# Reading a nanobody interface with 5-formyltetrahydrofolate cyclo-ligase

The target, 5-formyltetrahydrofolate cyclo-ligase from Corynebacterium: MQQSDGASGGYDGAFGSHSAGNSIADHKKGYRRRIRRMRRELSDATLRAWDEQLVAQLVTAIDDIATTLQRTDDEPLVIATYLPVANEPGAHTPDGFIPSLLSALDERIPCRAVIPRVEDKRQLSWHPWSPDSLVTTSFGIREPDKRSTPAPFDNVDIAIVPALAYDLAGYRLGQGGGYYDRALAARQSSFFHAIGLVHPHEILPTVPHDDWDVQLTTVVTALGRHRFLGS

The starting nanobody: EVQLVESGGGLVQPGGSLTLSCAASGFTLRWYWMAWYRQAPGKKRELVAAIDPLGFAKYMDSVKGRFTISRDNAKNSVYLQMNSLRAEDTAVYYCARPGIYENLYDSWGQGTLVTVSS

Modelled complex:
């Protein structure tokens, strides 16, 4: 009897095959653990030196992207960014990541920033940033006041999208909550650009990914900018 | 100045083994993915193996199971262990730091010849 019930057998690609009982999710966990371990081994001196270069790299990338956007000169460039902590890219910027980035950009183009607040059901809301816009939770986390009026993500011109890693095809390996994947998947405007943000050693040849994972076209590190083929 | 210096090539019989070494200088290997390429006479240079900063490796199909790429960040070095060598593996092997940033070009070594012959 030669009948096969082998209608299964999802195949994830040449290096994404997960035989021997390993799933994409299991491989993602393995990558995340290794990347987090390597981040914990970074010295403060390394992080500071990288973060000084990172702001300059982002200013150049944002300036280049802004020249390709079809925007009115009357409106500030709206940049979605994040509040780096610990060993994340930007967390060791001497005067703060967002203030340093906006100060450097303001010499070139009027801009404003929005930052995420985590909501229920793995959703993000976006809130205007200013020096006085953050509150501190009982656990010491700084975040936008829940009472502030959210800014629509659809009005963002450029998003800085942190991750644990990006690969050469533009796939993102995030922390595992799916927050940015959901936010990015909802955007389809041609007047929107996303810039991945990782440390220099976190651009990898490949990362594990699902068919529905979003691909970015640009990633920036302290050492430079990479644009992915097929963007 | 970035320099990549390969060694370990030579003449080997089919079924034999060789270990290629690549000593890197002028940059800290730890932060970069690295690769081995090869070029047989009259053919295009092709990717053989790559290893990322985390130690994950990928291989071309014809060398899977026979070749192993590894890195030693403390020695600033990359290796290619080649087992079960075949005549078709005859080529000049190049160590490379691929240029993944717009401001960073590919860096290549001078190559080391591997000849698989009876």
């Amino acid at each position: 009897m030669q009948q096969s019930d082998g209608a299964s057998g999802g195949y994830d690609g040449a290096f994404g095959s997960h035989s021997a009982g390993n799933s994409i999710a299991d491989h993602k966990k393995g990558y995340r653990r290794r990347i987090r371990r390597m981040r914990r081994e970074l010295s403060d001196a390394t992080l500071r030196a990288w973060d000084e270069q990172l702001v300059a790299q982002l200013v150049t990338a944002i300036d280049d992207i802004a020249t390709t956007l079809q925007r009115t000169d009357d409106e500030p460039l709206v940049i979605a960014t994040y509040l780096p902590v610990a060993n994340e890219p930007g967390a060791h910027t001497p005067d703060g990541f967002i203030p340093s980035l906006l100060s450097a950009l303001d010499e070139r183009i009027p801009c404003r920033a929005v930052i995420p607040r985590v909501e229920d059901k793995r959703q993000l809301s976006w809130h205007p940033w200013s020096p006085d816009s953050l509150v501190t939770t009982s656990f010491g986390i700084r975040e936008p006041d829940k009472r502030s009026t959210p800014a629509p993500f659809d009005n963002v011109d450029i998003a800085i999208v942190p991750a644990l890693a990006y690969d050469l095809a533009g796939y993102r390996l995030g922390q595992g909550g799916g927050y940015y994947d959901r936010a990015l998947a909802a955007r389809q405007s041609s007047f929107f650009h996303a810039i991945g943000l990782v440390h220099p050693h976190e651009i990898l040849p490949t990362v594990p990914h699902d068919d529905w994972d979003v691909q970015l076209t640009t990633v920036v590190t302290a050492l430079g900018r990479h644009r992915f083929l097929g963007s | 100045e970035v320099q990549l210096v390969e060694s370990g090539g030579g003449l080997v019989q089919p079924g034999g083994s060789l270990t290629l070494s690549c000593a890197a200088s002028g940059f800290t290997l730890r932060w970069y993915w690295m690769a081995w390429y090869r070029q047989a006479p009259g053919k295009k240079r092709e990717l053989v193996a790559a290893i990322d900063p985390l130690g994950f490796a990928k291989y071309m199909d014809s060398v899977k199971g026979r070749f192993t790429i590894s890195r030693d960040n403390a020695k600033n070095s990359v290796y290619l262990q080649m087992n079960s060598l075949r005549a078709e593996d005859t080529a000049v092997y190049y160590c490379a730091r691929p240029g993944i940033y717009e401001n960073l070009y590919d860096s290549w070594g001078q190559g080391t010849l591997v000849t698989v012959s009876s």

The site on the target combines a helical surface (Y31, R34, I35, M38, T46 and W50), loop residues (L42, L168, P200, H201, I203, L204, P205 and L223) and strand residues (T221 and G224 to R227). Much of it is nonpolar, though it includes several arginines. Numbering is sequential along each chain and follows no antibody scheme.

Nothing here is measured experimentally: the structures and the effects on binding are computational predictions. Each variant adds one mutation to the reference, the best design up to that point, and is compared with it.

## The three CDRs across the site

What happens when the binder's CDR1 takes the mutation W31F?

The variant is about level with the reference by the score, and W31 stays. Both tryptophan and phenylalanine rest against target L42, W50 and H201. The smaller ring reaches the same partners, which suggests that this patch needs neither the full size of the indole nor its NH group.

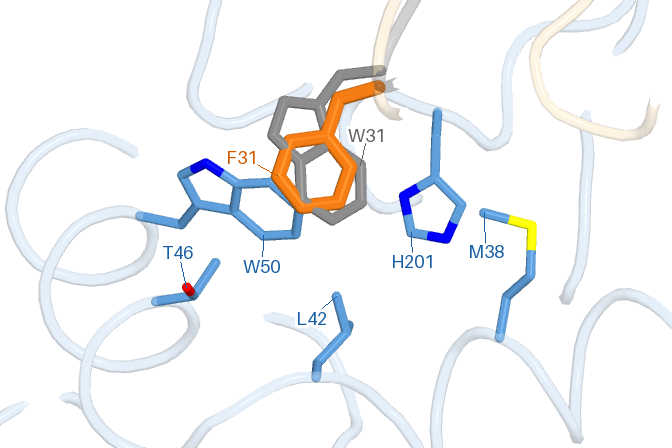
W31F is shown with the old side chain in gray, the new one in orange, and target M38, L42, T46, W50 and H201 in blue. The close-ups each come from a single predicted structure, whose polar contacts are dashed; the description keeps to bonds found in a majority of the models.

How does the binder fare with D52R in CDR2?

By the score it is far inferior, so the mutation is dropped. Binder D52 lies against target L204 and P205, whereas the arginine variant cannot be placed reliably on the target. A long, charged side chain may be hard to fit beside these nonpolar residues, but there are no dependable new contacts to confirm that.

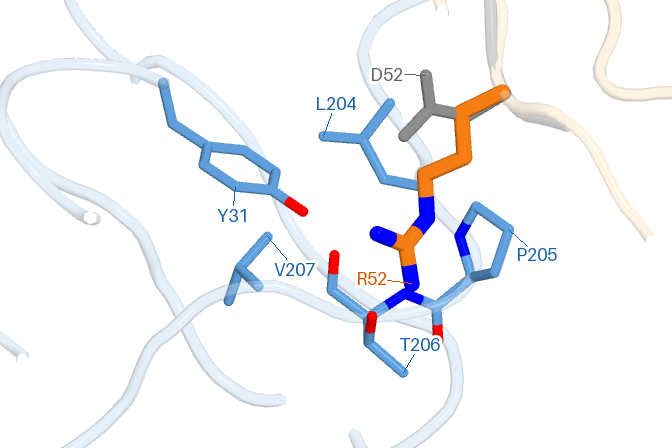
D52R is laid onto the reference pose beside target Y31, L204, P205, T206 and V207.

What is the effect of I100A in the binder's CDR3?

The result is far inferior, and I100 is retained. The isoleucine touches target I203 and has a backbone hydrogen bond with target H226; with alanine, the modelled binding mode becomes uncertain. Alanine still has the backbone groups for such a bond, so the likelier loss is nonpolar bulk that fills space or holds CDR3 in shape.

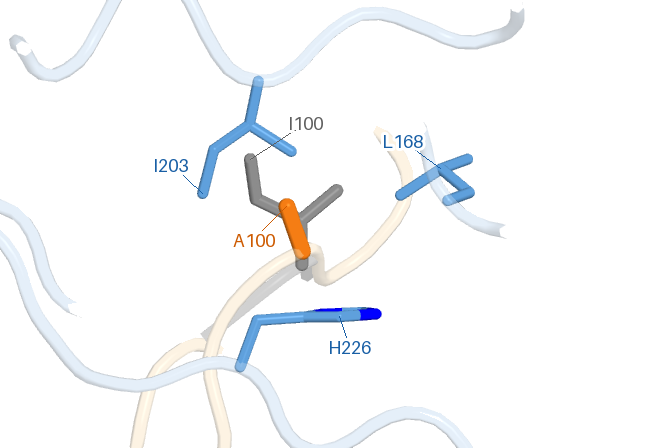
I100A appears with target L168, I203 and H226.

Where does D52S, in the binder's CDR2, rank?

It is far superior by the score and becomes the reference. Serine only grazes target I203, L204 and P205, where aspartate presses on the latter two. Around it, binder L54 gains target H201, and binder F56 gains target L204 and P205. Some contacts go: the salt bridge from binder R30 to target E41, and the packing of binder L54 and I100 on target I35 and I203, respectively.

A plausible reading is that a small, neutral side chain avoids the cost of burying a charge and lets its neighbors settle against the target loop.

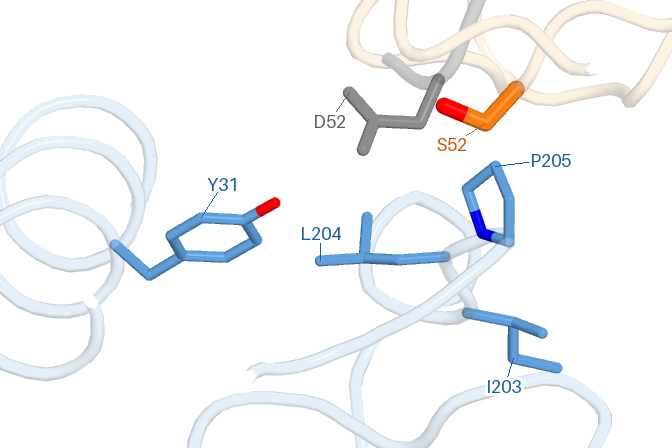
D52S is drawn beside target Y31, I203, L204 and P205.

## CDR3 and the target's strands

With S52 in place, what does Y101N do to the binder?

It makes the variant far inferior, and the reference stands. Binder Y101 nestles among target I203, T221, L223, G224 and R225 and forms a hydrogen bond with T221. The asparagine variant yields no trustworthy complex. Its amide can form hydrogen bonds, but probably lacks the reach and broad surface of the tyrosine.

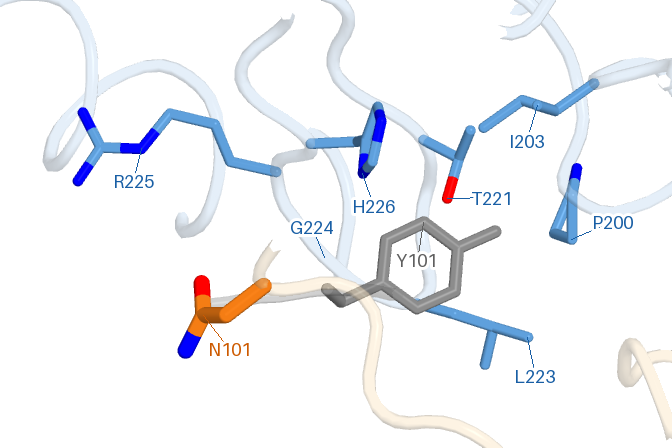
Y101N is overlaid on the reference pose among target residues including I203, T221, L223, G224 and R225.

How does E102Y, at the next binder position, compare?

The score places it far below the reference, so E102 stays. Glutamate forms salt bridges with target R225 and R227, and its backbone bonds to the backbone of R225. Tyrosine keeps that hydrogen bond and lies against both arginines, but cannot pair with their charges.

The binder also shifts: its I100 gains a backbone hydrogen bond with target R227, its Y101 meets target H226, and its F56 leaves target R34. The added contacts apparently do not make up for the lost salt bridges.

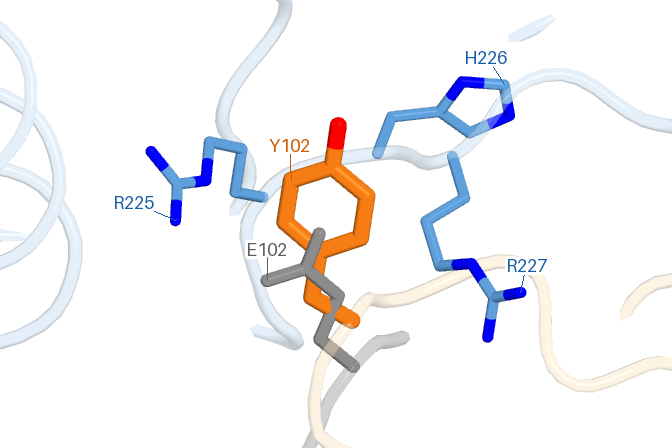
E102Y is shown alongside target R225, H226 and R227.

## CDR2 and the margins of the interface

What comes of adding a hydroxyl to the binder's CDR2 through F56Y?

The score hardly distinguishes the two, and the reference keeps F56. Either ring contacts target Y31 and R34 on the helical side and target L204 and P205 on the loop. The shared aromatic ring seems to do the work, with no evident benefit from the hydroxyl.

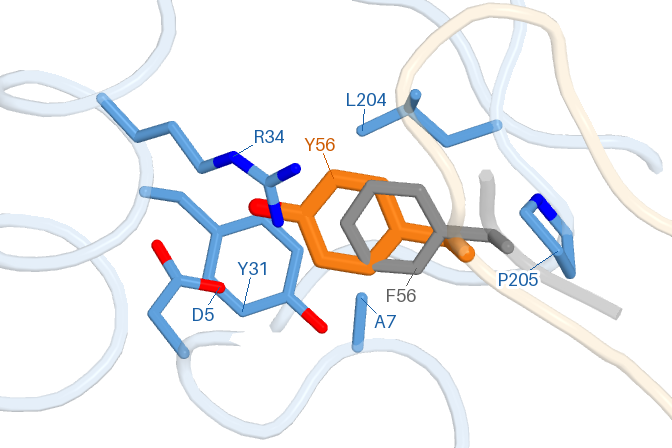
F56Y appears with target D5, A7, Y31, R34, L204 and P205.

What if the binder's CDR2 carries S52I?

This variant is inferior by the score, and serine remains. Isoleucine rests on target P205, which serine merely brushes, and the binder changes position. Binder L54 loses target H201, while binder F56 gives up target L204 and P205 and picks up target Y11. The lost contacts are those that arrive with D52S, suggesting that even uncharged bulk here keeps CDR2 from settling.

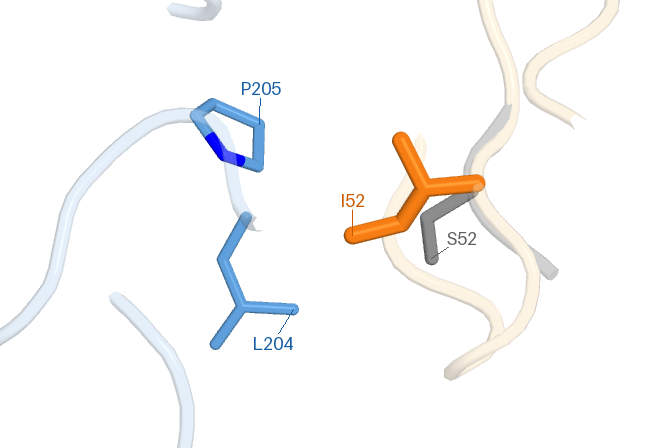
S52I is shown near target L204 and P205, with the old binder laid onto the new pose.

How does the binder respond to L29F in CDR1?

The variant is superior, and F29 joins S52 in the reference. Neither leucine nor phenylalanine makes a persistent contact with the target, so the contacts do not explain the gain. The ring might support the shape of CDR1 from within, but that is conjecture.

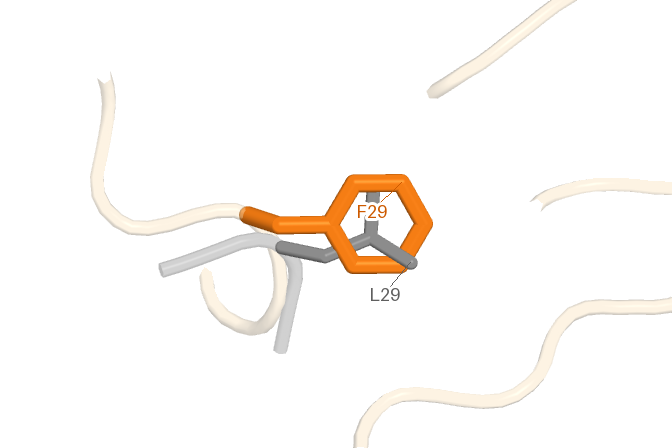
L29F is shown with no target residue close enough to draw.

What follows from reversing a charge in the binder's CDR2 with K58D?

The variant is roughly equal by the score, so K58 is kept. Lysine lightly touches target L168 and P205; aspartate sits against P205, and the pose moves. Neither forms a salt bridge, which may be why the sign of the charge matters little here.

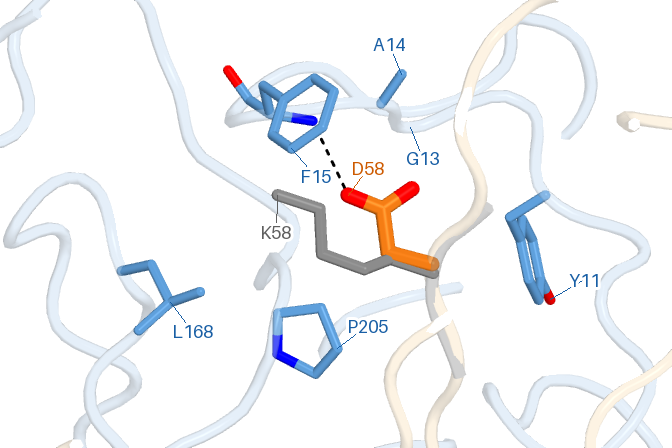
K58D is drawn with target Y11, G13, A14, F15, L168 and P205.

## CDR3 and CDR1 around target L223

How does the binder do with the aliphatic mutation Y101I?

It is far inferior, leaving the reference unchanged. Tyrosine spans target I203, T221 and L223 to R225, but no dependable arrangement emerges for the isoleucine variant. Nonpolar character alone seems insufficient: this short, branched side chain has neither a flat ring nor a hydroxyl to offer target T221.

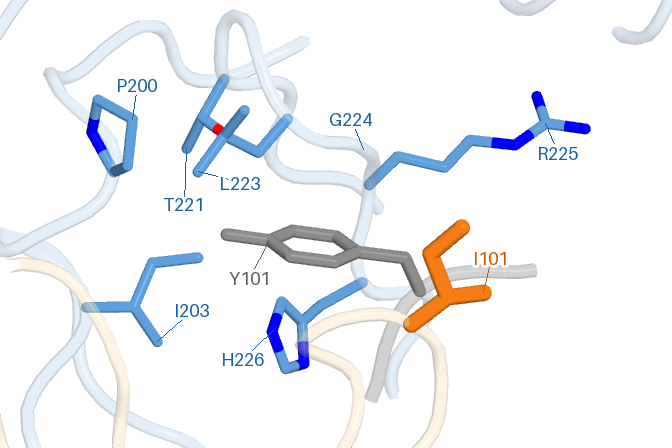
Y101I appears among target P200, I203, T221 and L223 to H226.

And what does Y101H give at the same binder position?

Histidine is also far inferior by the score, and Y101 stays. It preserves a hydrogen bond to target T221 and contact with L223 and G224, but no longer packs against target I203, T221 or R225. The pose shifts, and binder L54 gains target L204. Taken with the asparagine and isoleucine variants, this suggests that the site favors a large ring and a hydrogen-bonding group together.

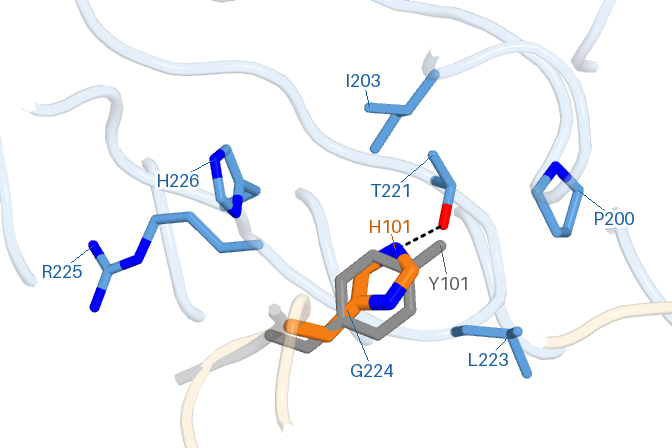
Y101H is shown among target P200, I203, T221 and L223 to H226.

What is the outcome of Y32V in the binder's CDR1?

A far inferior variant results, and the mutation is set aside. Binder Y32 leans on target L223, which valine scarcely reaches. The ring probably covers this nonpolar side chain in a way that a shorter residue cannot. A position with few partners can still matter greatly.

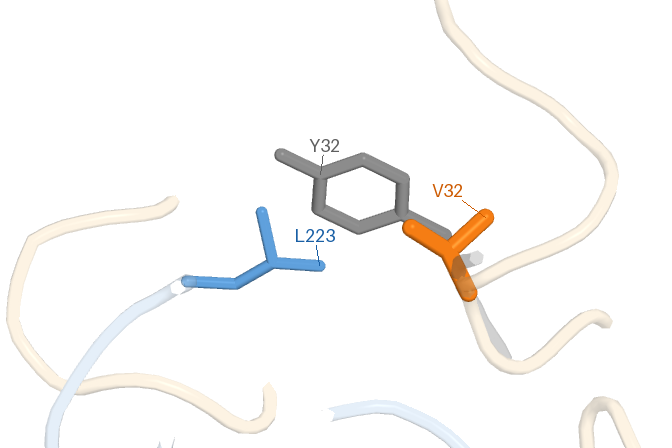
Y32V is drawn next to target L223.

Where does Y105R, in the binder's CDR3, leave the design?

By the score it is superior, so the reference now carries R105 along with F29 and S52. Neither the old nor the new side chain is in steady contact with the target. The interface therefore offers no explanation, though an effect on loop conformation or overall charge is possible.

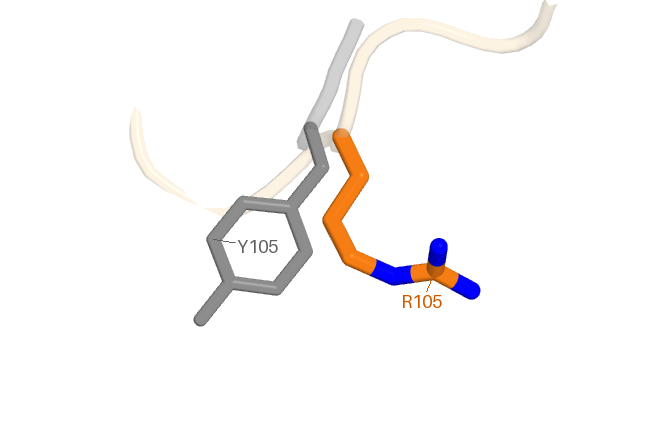
Y105R is shown without target residues, none being near enough to draw.

## The target loop from I203 to P205

What does W33S do in the binder's CDR1?

The variant is far inferior, and tryptophan is retained. Binder W33 covers target L168, I203, L204 and P205 and forms a hydrogen bond with the backbone of I203. Serine keeps only a faint touch on I203. Binder S52 and I100 gain target L204 and L168, respectively, while binder F56 loses target P205. These adjustments seem unable to replace an indole, which supplies both a wide nonpolar face and a hydrogen-bond donor.

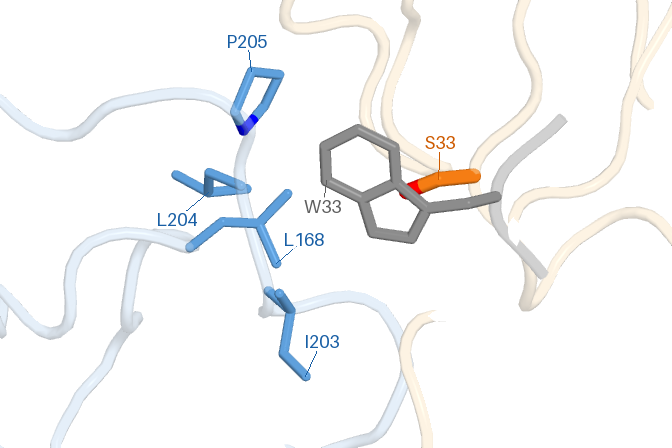
W33S appears with target L168, I203, L204 and P205.

How does S52D fare now that the binder has F29 and R105?

Restoring aspartate is far inferior by the score, so S52 stays. Serine's light contact with target I203, L204 and P205 gives way to a carboxylate against P205. This agrees with the earlier comparison of the two residues and supports the inference that charge is poorly tolerated at this spot.

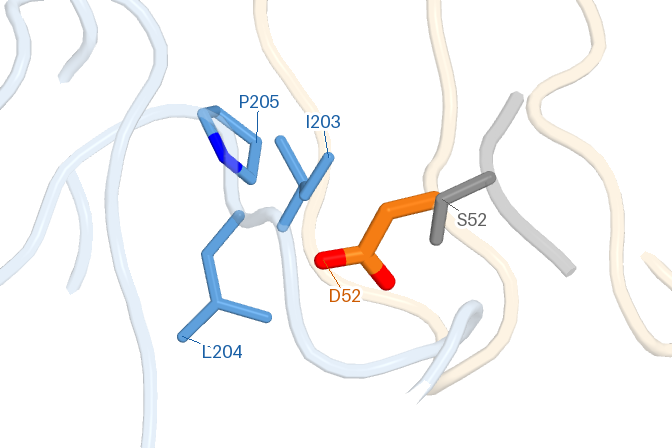
S52D is shown beside target I203, L204 and P205.

## The whole interface

The best design of the series carries L29F, D52S and Y105R. It is far superior to the start by the score, and its interface is predicted with confidence.

Its sequence: EVQLVESGGGLVQPGGSLTLSCAASGFTFRWYWMAWYRQAPGKKRELVAAISPLGFAKYMDSVKGRFTISRDNAKNSVYLQMNSLRAEDTAVYYCARPGIYENLRDSWGQGTLVTVSS

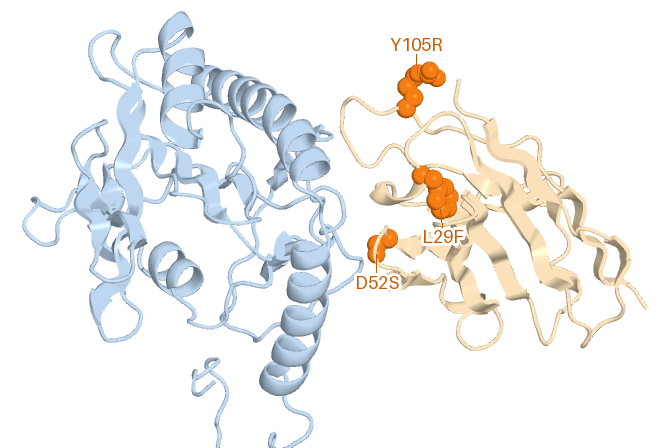
The whole final complex shows the target in pale blue and the binder in pale orange, with side chains that differ from the start as orange spheres.

The predictions favor a binder that lays aromatic rings over the target's nonpolar surface. Binder W33 covers the target loop from I203 to P205, binder Y32 covers target L223, and binder Y101 lies against the strands while bonding to target T221. Binder positions 31 and 56 allow some choice of ring: tryptophan or phenylalanine at 31, and phenylalanine or tyrosine at 56. Binder P53 and L54 also contact the target, but no variant tests them.

In CDR3, the predictions favor the nonpolar bulk of binder I100 and an acidic E102 facing target R225 and R227, both with backbone hydrogen bonds to the strand. In CDR2 they favor a small, neutral serine at binder position 52 and accept either lysine or aspartate at 58. Binder F29 and R105 are preferred for reasons the contacts do not reveal.

For predicted binding, the changes to avoid in the binder are charge or bulk at 52, loss of the negative charge at 102, and smaller side chains at 32, 33, 100 or 101.